User: The target is the potassium transporter TrkA from Actinomycetes, possibly a single domain of it: MGKGVRVQELPGIGKRYDFDLGGSSDRISLVVRRDGVRDLYVFTAKSDEPVAVIELTEEQSRKVGAVLAGTFFD

The starting binder is a nanobody: QVQLQESGGGLVQPGGSLRLSCAASGFTSSDQFLSWVRQAPGEGREWVSSIDYYTGRGWYADSVKGRFTIARDNVKNTLYLLMDSLKSDDTAVYYCAKPGLEGPDGDFDYWGQGTQVTVSS

Structure prediction before any mutation:
Amino acid sequence: MGKGVRVQELPGIGKRYDFDLGGSSDRISLVVRRDGVRDLYVFTAKSDEPVAVIELTEEQSRKVGAVLAGTFFD
Amino acid sequence: QVQLQESGGGLVQPGGSLRLSCAASGFTSSDQFLSWVRQAPGEGREWVSSIDYYTGRGWYADSVKGRFTIARDNVKNTLYLLMDSLKSDDTAVYYCAKPGLEGPDGDFDYWGQGTQVTVSS
Repeated sequence: MGKGVRVQELPGIGKRYDFDLGGSSDRISLVVRRDGVRDLYVFTAKSDEPVAVIELTEEQSRKVGAVLAGTFFD
Repeated sequence: QVQLQESGGGLVQPGGSLRLSCAASGFTSSDQFLSWVRQAPGEGREWVSSIDYYTGRGWYADSVKGRFTIARDNVKNTLYLLMDSLKSDDTAVYYCAKPGLEGPDGDFDYWGQGTQVTVSS
């Protein structure tokens, strides 16, 4: 369950999730804000700073999550 | 390893302004967030504001929204808290702090020595 995912409480903000993508030096981090908005941070091996930050509404996150999980039926 | 040192506190009248500074060193890439936390005499610690080191985006407690601004200067490796429209309820020792990994809710791993802000008429 917690294998490959670290969770950090961010007082006043929400939670930060860091993902172990196994064997890859690229990584992603996700901040889930208290209001349901998500900030997705993308890092490459060559950068200490994120190369992209993507803001997703809660509804957008459900759609992306469903496609990623294979539970989206079109 | 992270070293935090606050300054800029003082005595100010209600409605006044102050700028707090936090000199920070020893940060690593895992130190994405820095925070200002305050503690009034005889009370618990209260989160005030946080900044995302990567984006510069700030977050604020409801009690300070619209009055306080958190900012950074990456060249000087310094965190600021700009406080306007100060009220007596803002009287406290202000600390800069780093949120803890997987600790109890609201806990911070690192603290500076604090700087006193006193708002009195």

Where do they meet?

Reply: On a patch of target strands and loops. Numbering each chain sequentially, binder F33 rests on target L10, I13 and V31, while binder W47 and F108 cover target P11. Binder Q32 and D52 hydrogen-bond to target R16 and Y41, respectively. All structures and outcomes here are predictions, not measurements.

User: Tell me plainly whether R57K helps or harms binding.

Reply: Neither, really, as predicted. In CDR2, arginine forms a salt bridge with target D39. Lysine trades that for contact with target R33, still beside a like charge. The start remains the working design.

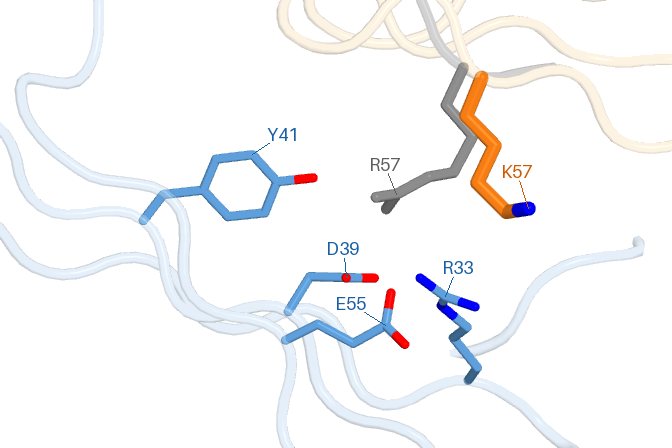
R57K, with the old side chain gray, the new one orange, and target R33, D39, Y41 and E55 blue. Throughout, dashed lines are the polar contacts of just the one model drawn; the text follows the consensus of the predictions, so the two can differ.

User: What does S30N do to binding?

Reply: Nothing notable; predicted binding holds steady. This CDR1 serine grazes target R16, and asparagine adds only glancing contact with target R27 and D48. Serine stays.

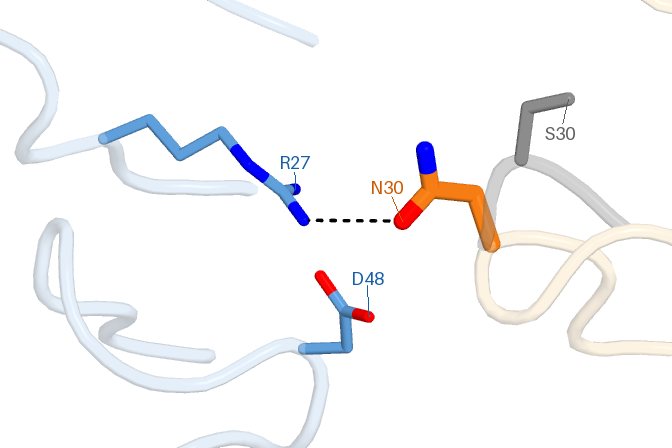
S30N with target R27 and D48.

User: Would you expect P99K to loosen the hold?

Reply: Yes, the modelled hold loosens, so proline stays. Its CDR3 backbone hydrogen-bonds to target Q8. The lysine variant cannot be placed reliably, so contacts cannot explain the loss.

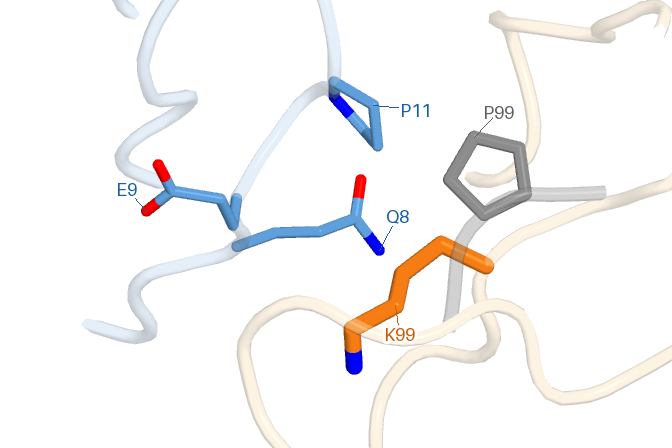
P99K with target Q8, E9 and P11.

User: Is D105N harmful or helpful to the complex?

Reply: Neither; it is predicted to be roughly neutral. CDR3 loses a faint touch on target E9, while binder Y54 and D107 gain contact with target E49 and P11, respectively. The change is left out.

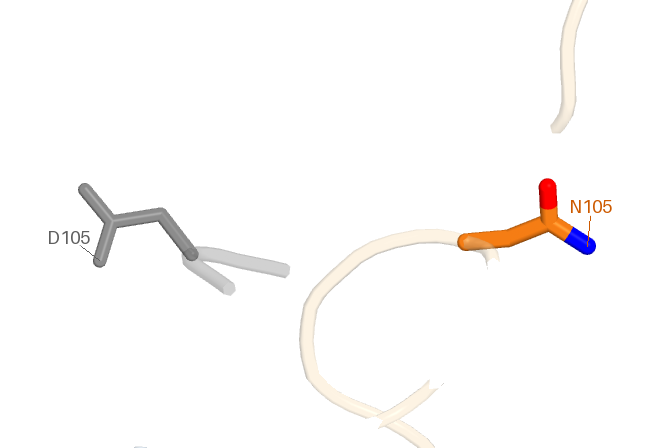
D105N, with the old binder laid onto the new pose.

User: Which binds more tightly, the G100P variant or the working design?

Reply: They look equivalent in the predictions. This CDR3 glycine skims target Q8 and E9. Proline gains a backbone hydrogen bond to Q8, and binder W59 meets target R33, without evident benefit. Glycine stays.

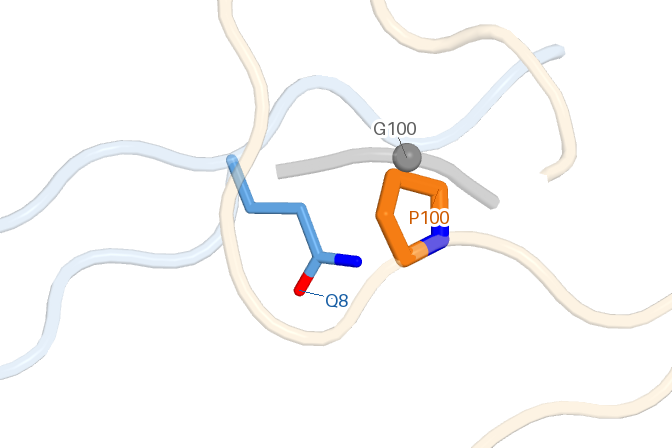
G100P with target Q8.

User: Is it true that G106S would leave binding unaffected?

Reply: Yes, computed binding is essentially unaffected. This CDR3 glycine only brushes target P11, so there is probably little to lose. Serine makes no lasting contact, though binder Y54 reaches target E49. Glycine is retained.

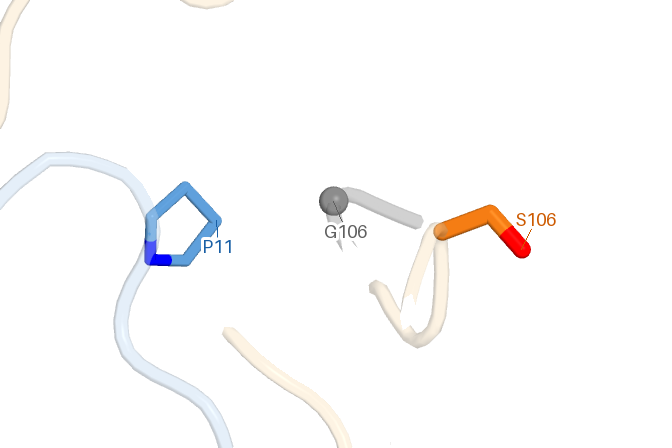
G106S with target P11.

User: Do S29D and P99L together help or harm binding?

Reply: They help predicted binding, and both enter the working design. In CDR3, proline's backbone bond to target Q8 gives way to leucine lying against target P11, a plausible nonpolar match. In CDR1, serine had no stable contact, and aspartate sits near the like charge of target D48. This step cannot divide the credit.

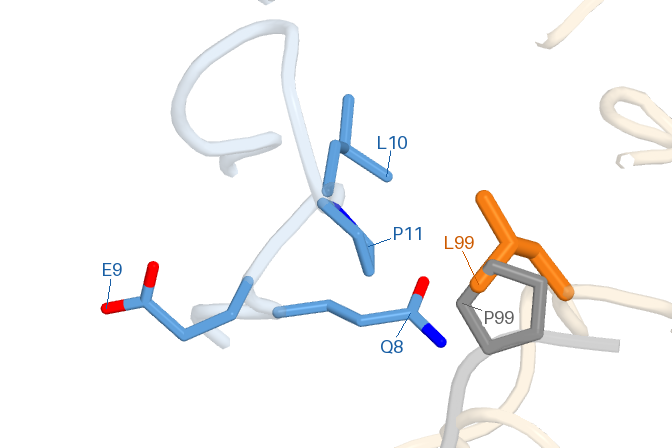
P99L with target Q8, E9, L10 and P11.

User: What does G103S do to binding?

Reply: It strengthens predicted binding and is carried forward. Glycine made no lasting contact, whereas serine's backbone hydrogen-bonds to target Q8. Being less flexible, serine may steady CDR3 against that strand.

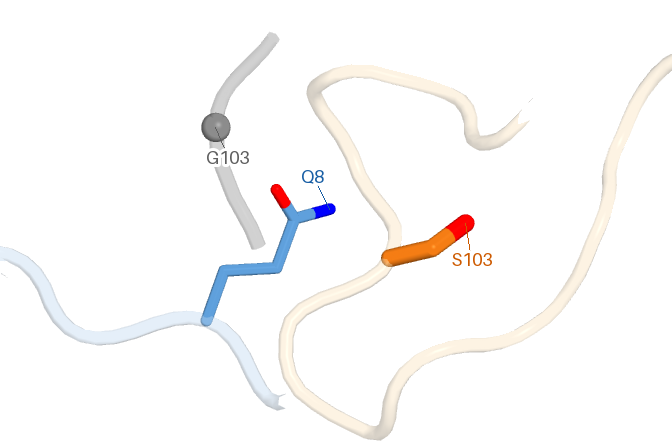
G103S with target Q8, the old binder laid onto the new pose.

User: Would you expect Y54G with R57F to loosen the hold?

Reply: Yes, the predicted hold loosens greatly, and neither is kept. In CDR2, Y54 nestles against target Y41, F43 and P50, and R57 lies near target R33. Losing the tyrosine ring could be costly, but the variant's placement is uncertain and both changes may contribute.

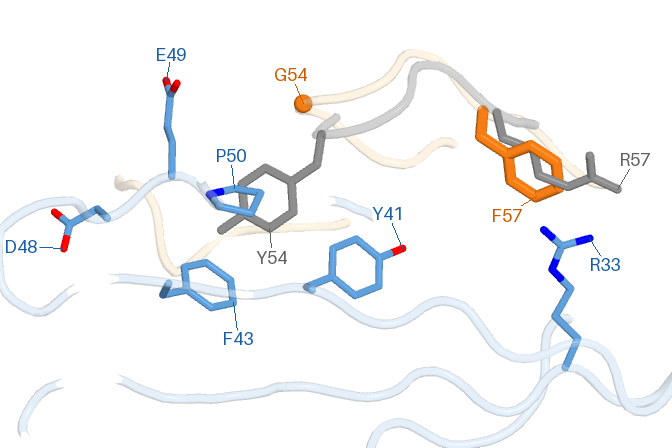
Y54G and R57F laid onto the earlier pose, with target R33, Y41, F43 and P50.

User: Is L99P harmful or helpful?

Reply: Very harmful to predicted binding, so leucine stays. Proline exchanges contact with target P11 for target L10 and a backbone bond to Q8. Binder S103 and P104 lose their backbone bonds to target Q8 and E9. Gains elsewhere, including a salt bridge from binder D29 to target R27, do not compensate. Leucine may therefore help position the rest of CDR3.

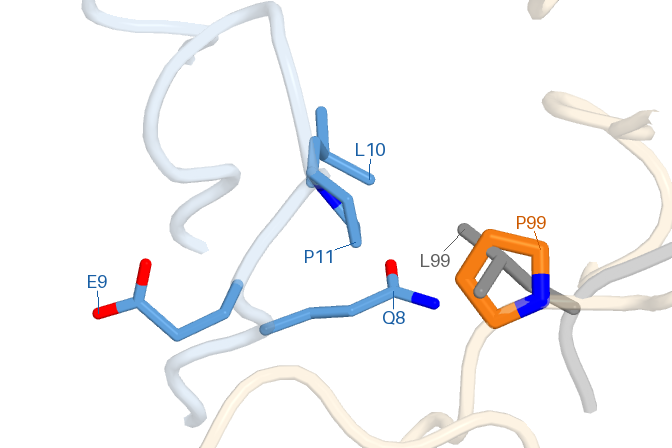
L99P with target Q8, E9, L10 and P11.

User: Compare W59Y with the working design: which binds more tightly?

Reply: The W59Y variant, by prediction, and it becomes the working design. This CDR2 tryptophan touches target I13 and R33; tyrosine keeps only I13, while binder T55 gains contact with target Y41. The smaller ring may let CDR2 settle better.

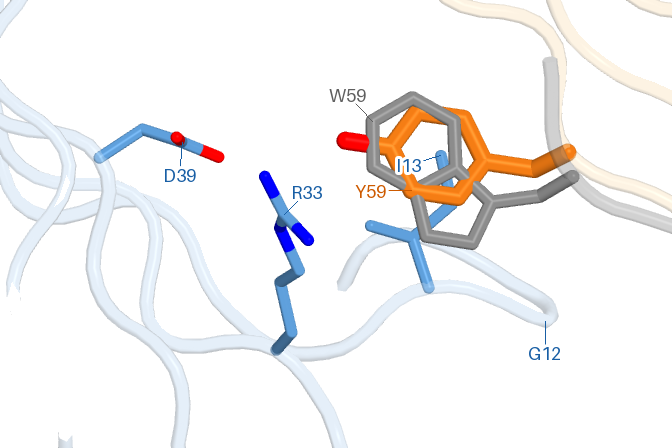
W59Y with target G12, I13, R33 and D39.

User: Would R57F alone leave binding unaffected?

Reply: No, predicted binding drops, so arginine stays. Phenylalanine still leans on target R33 and removes the charge repulsion, and binder Y59 gains a hydrogen bond there. But arginine's salt bridge, now with target E55, disappears. Since lysine was tolerated earlier, positive charge seems useful here.

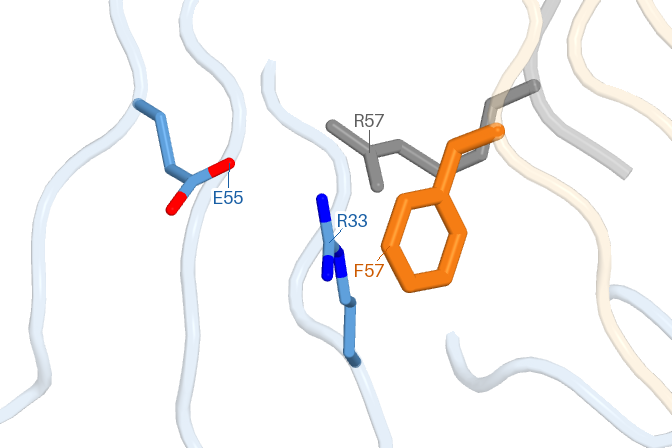
R57F with target R33 and E55.

User: Tell me plainly whether D52A with L101G helps or harms.

Reply: The pair severely harms predicted binding and is dropped. In CDR2, alanine loses aspartate's hydrogen bond and close fit with target Y41. Binder Q32 also loses its bonds to target R16 and Y41, and binder Y54 leaves target F43. CDR3 position 101 touches the target only lightly either way, which suggests D52A matters more without isolating it.

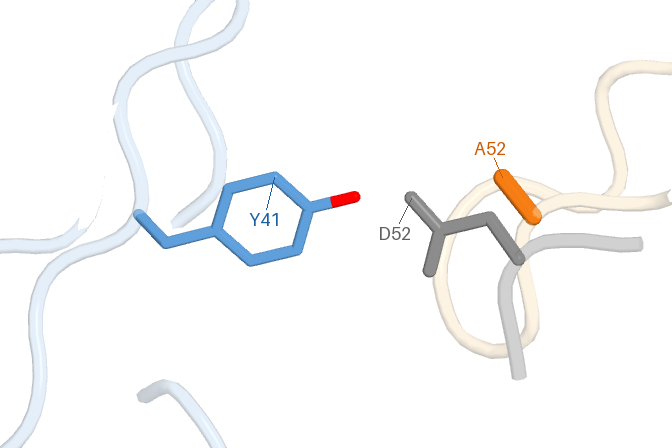
D52A with target Y41.

User: What does L101E do to binding?

Reply: Modelled binding holds steady. Leucine and glutamate both just graze target Q8, which may be why such different side chains fare alike. Leucine stays.

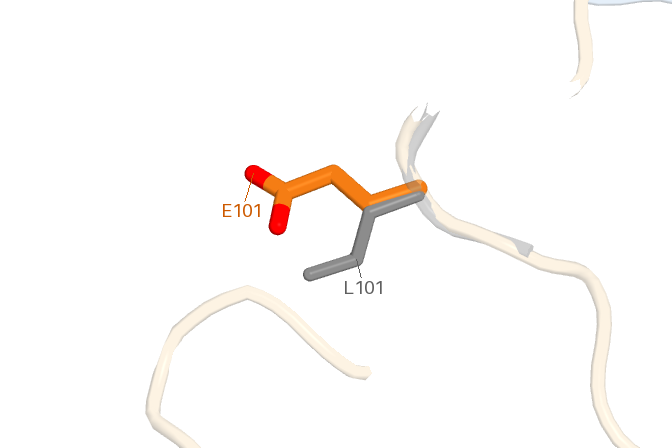
L101E in the binder.

User: Would you expect L34I to loosen the hold?

Reply: No, the predicted hold is about the same. Neither side chain at this CDR1 position engages the target steadily. Binder F33 gains contact with target V31 while binder T55 loses target Y41. The change is not adopted.

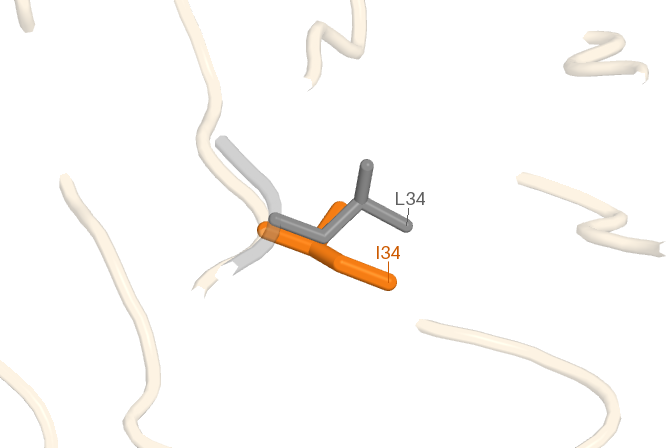
L34I in the binder.

User: Are D29G and G106P together harmful or helpful?

Reply: Harmful, as predicted, and both are left out. Glycine removes the like charge near target D48. Proline presses on target E9, previously only brushed by this position, and binder L99 reaches target L10, but binder P104 loses its backbone bond to E9. Proline may distort CDR3, though neither change is isolated.

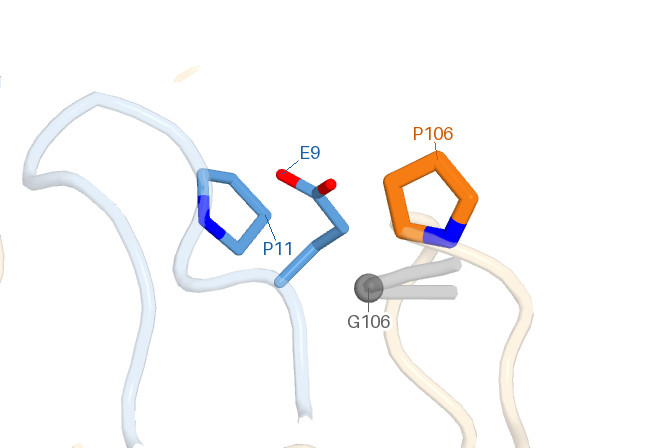
G106P with target E9 and P11.

User: Which binds more tightly, S103D or the working design?

Reply: Neither; their computed binding looks equivalent, and serine stays. Aspartate preserves the backbone bond to target Q8, suggesting that backbone shape matters more here than the particular side chain.

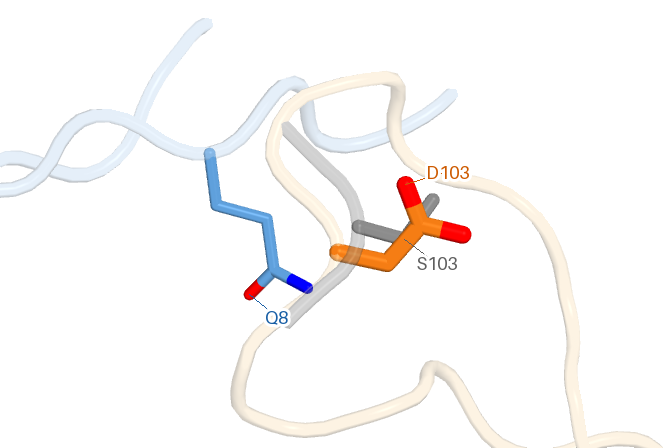
S103D with target Q8.

User: Is it true that E102Y would leave binding unaffected?

Reply: Yes, essentially, in the predictions. This CDR3 glutamate forms a salt bridge with target R6. Tyrosine lies against that arginine instead, apparently an even trade. Glutamate stays.

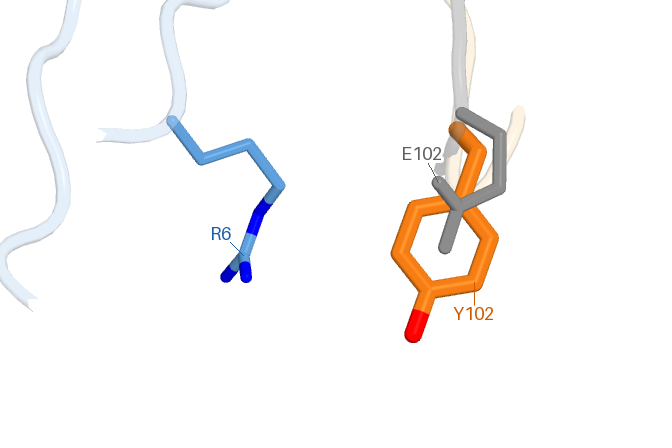
E102Y with target R6.

User: Which design is best overall?

Reply: The one carrying S29D, W59Y, P99L and G103S: QVQLQESGGGLVQPGGSLRLSCAASGFTDSDQFLSWVRQAPGEGREWVSSIDYYTGRGYYADSVKGRFTIARDNVKNTLYLLMDSLKSDDTAVYYCAKLGLESPDGDFDYWGQGTQVTVSS

It is predicted to bind far better than the start, with moderate confidence in the modelled interface.

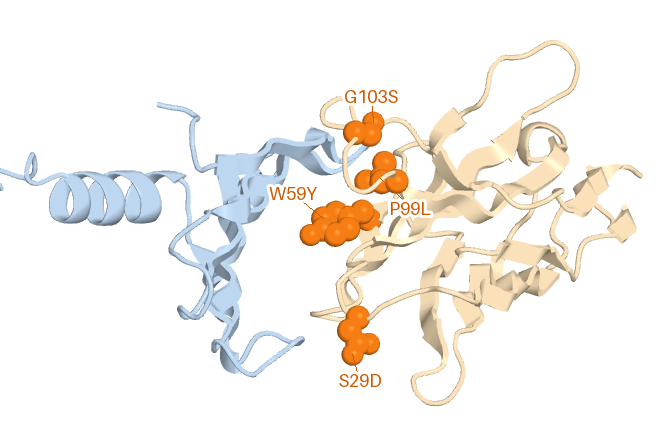
The final complex, with the target pale blue, the binder pale orange and the changed side chains as orange spheres.

User: What does this target want from a binder?

Reply: The predictions favor a CDR3 whose backbone bonds to target Q8 and E9, with leucine at binder 99 against target P11 and serine or aspartate at binder 103. Binder F33, W47 and F108 supply aromatic cover for target L10 through I13, though no step varies them.

In CDR2, they favor tyrosine over tryptophan at 59 and a positive side chain at 57. Binder D52 and Y54, around target Y41 and F43, also look worth preserving, on evidence from paired changes. Binder 30, 34, 101, 102 and 105 tolerate the substitutions tried.

They disfavor proline or lysine at binder 99, phenylalanine at 57, and the pairs Y54G with R57F, D52A with L101G, and D29G with G106P.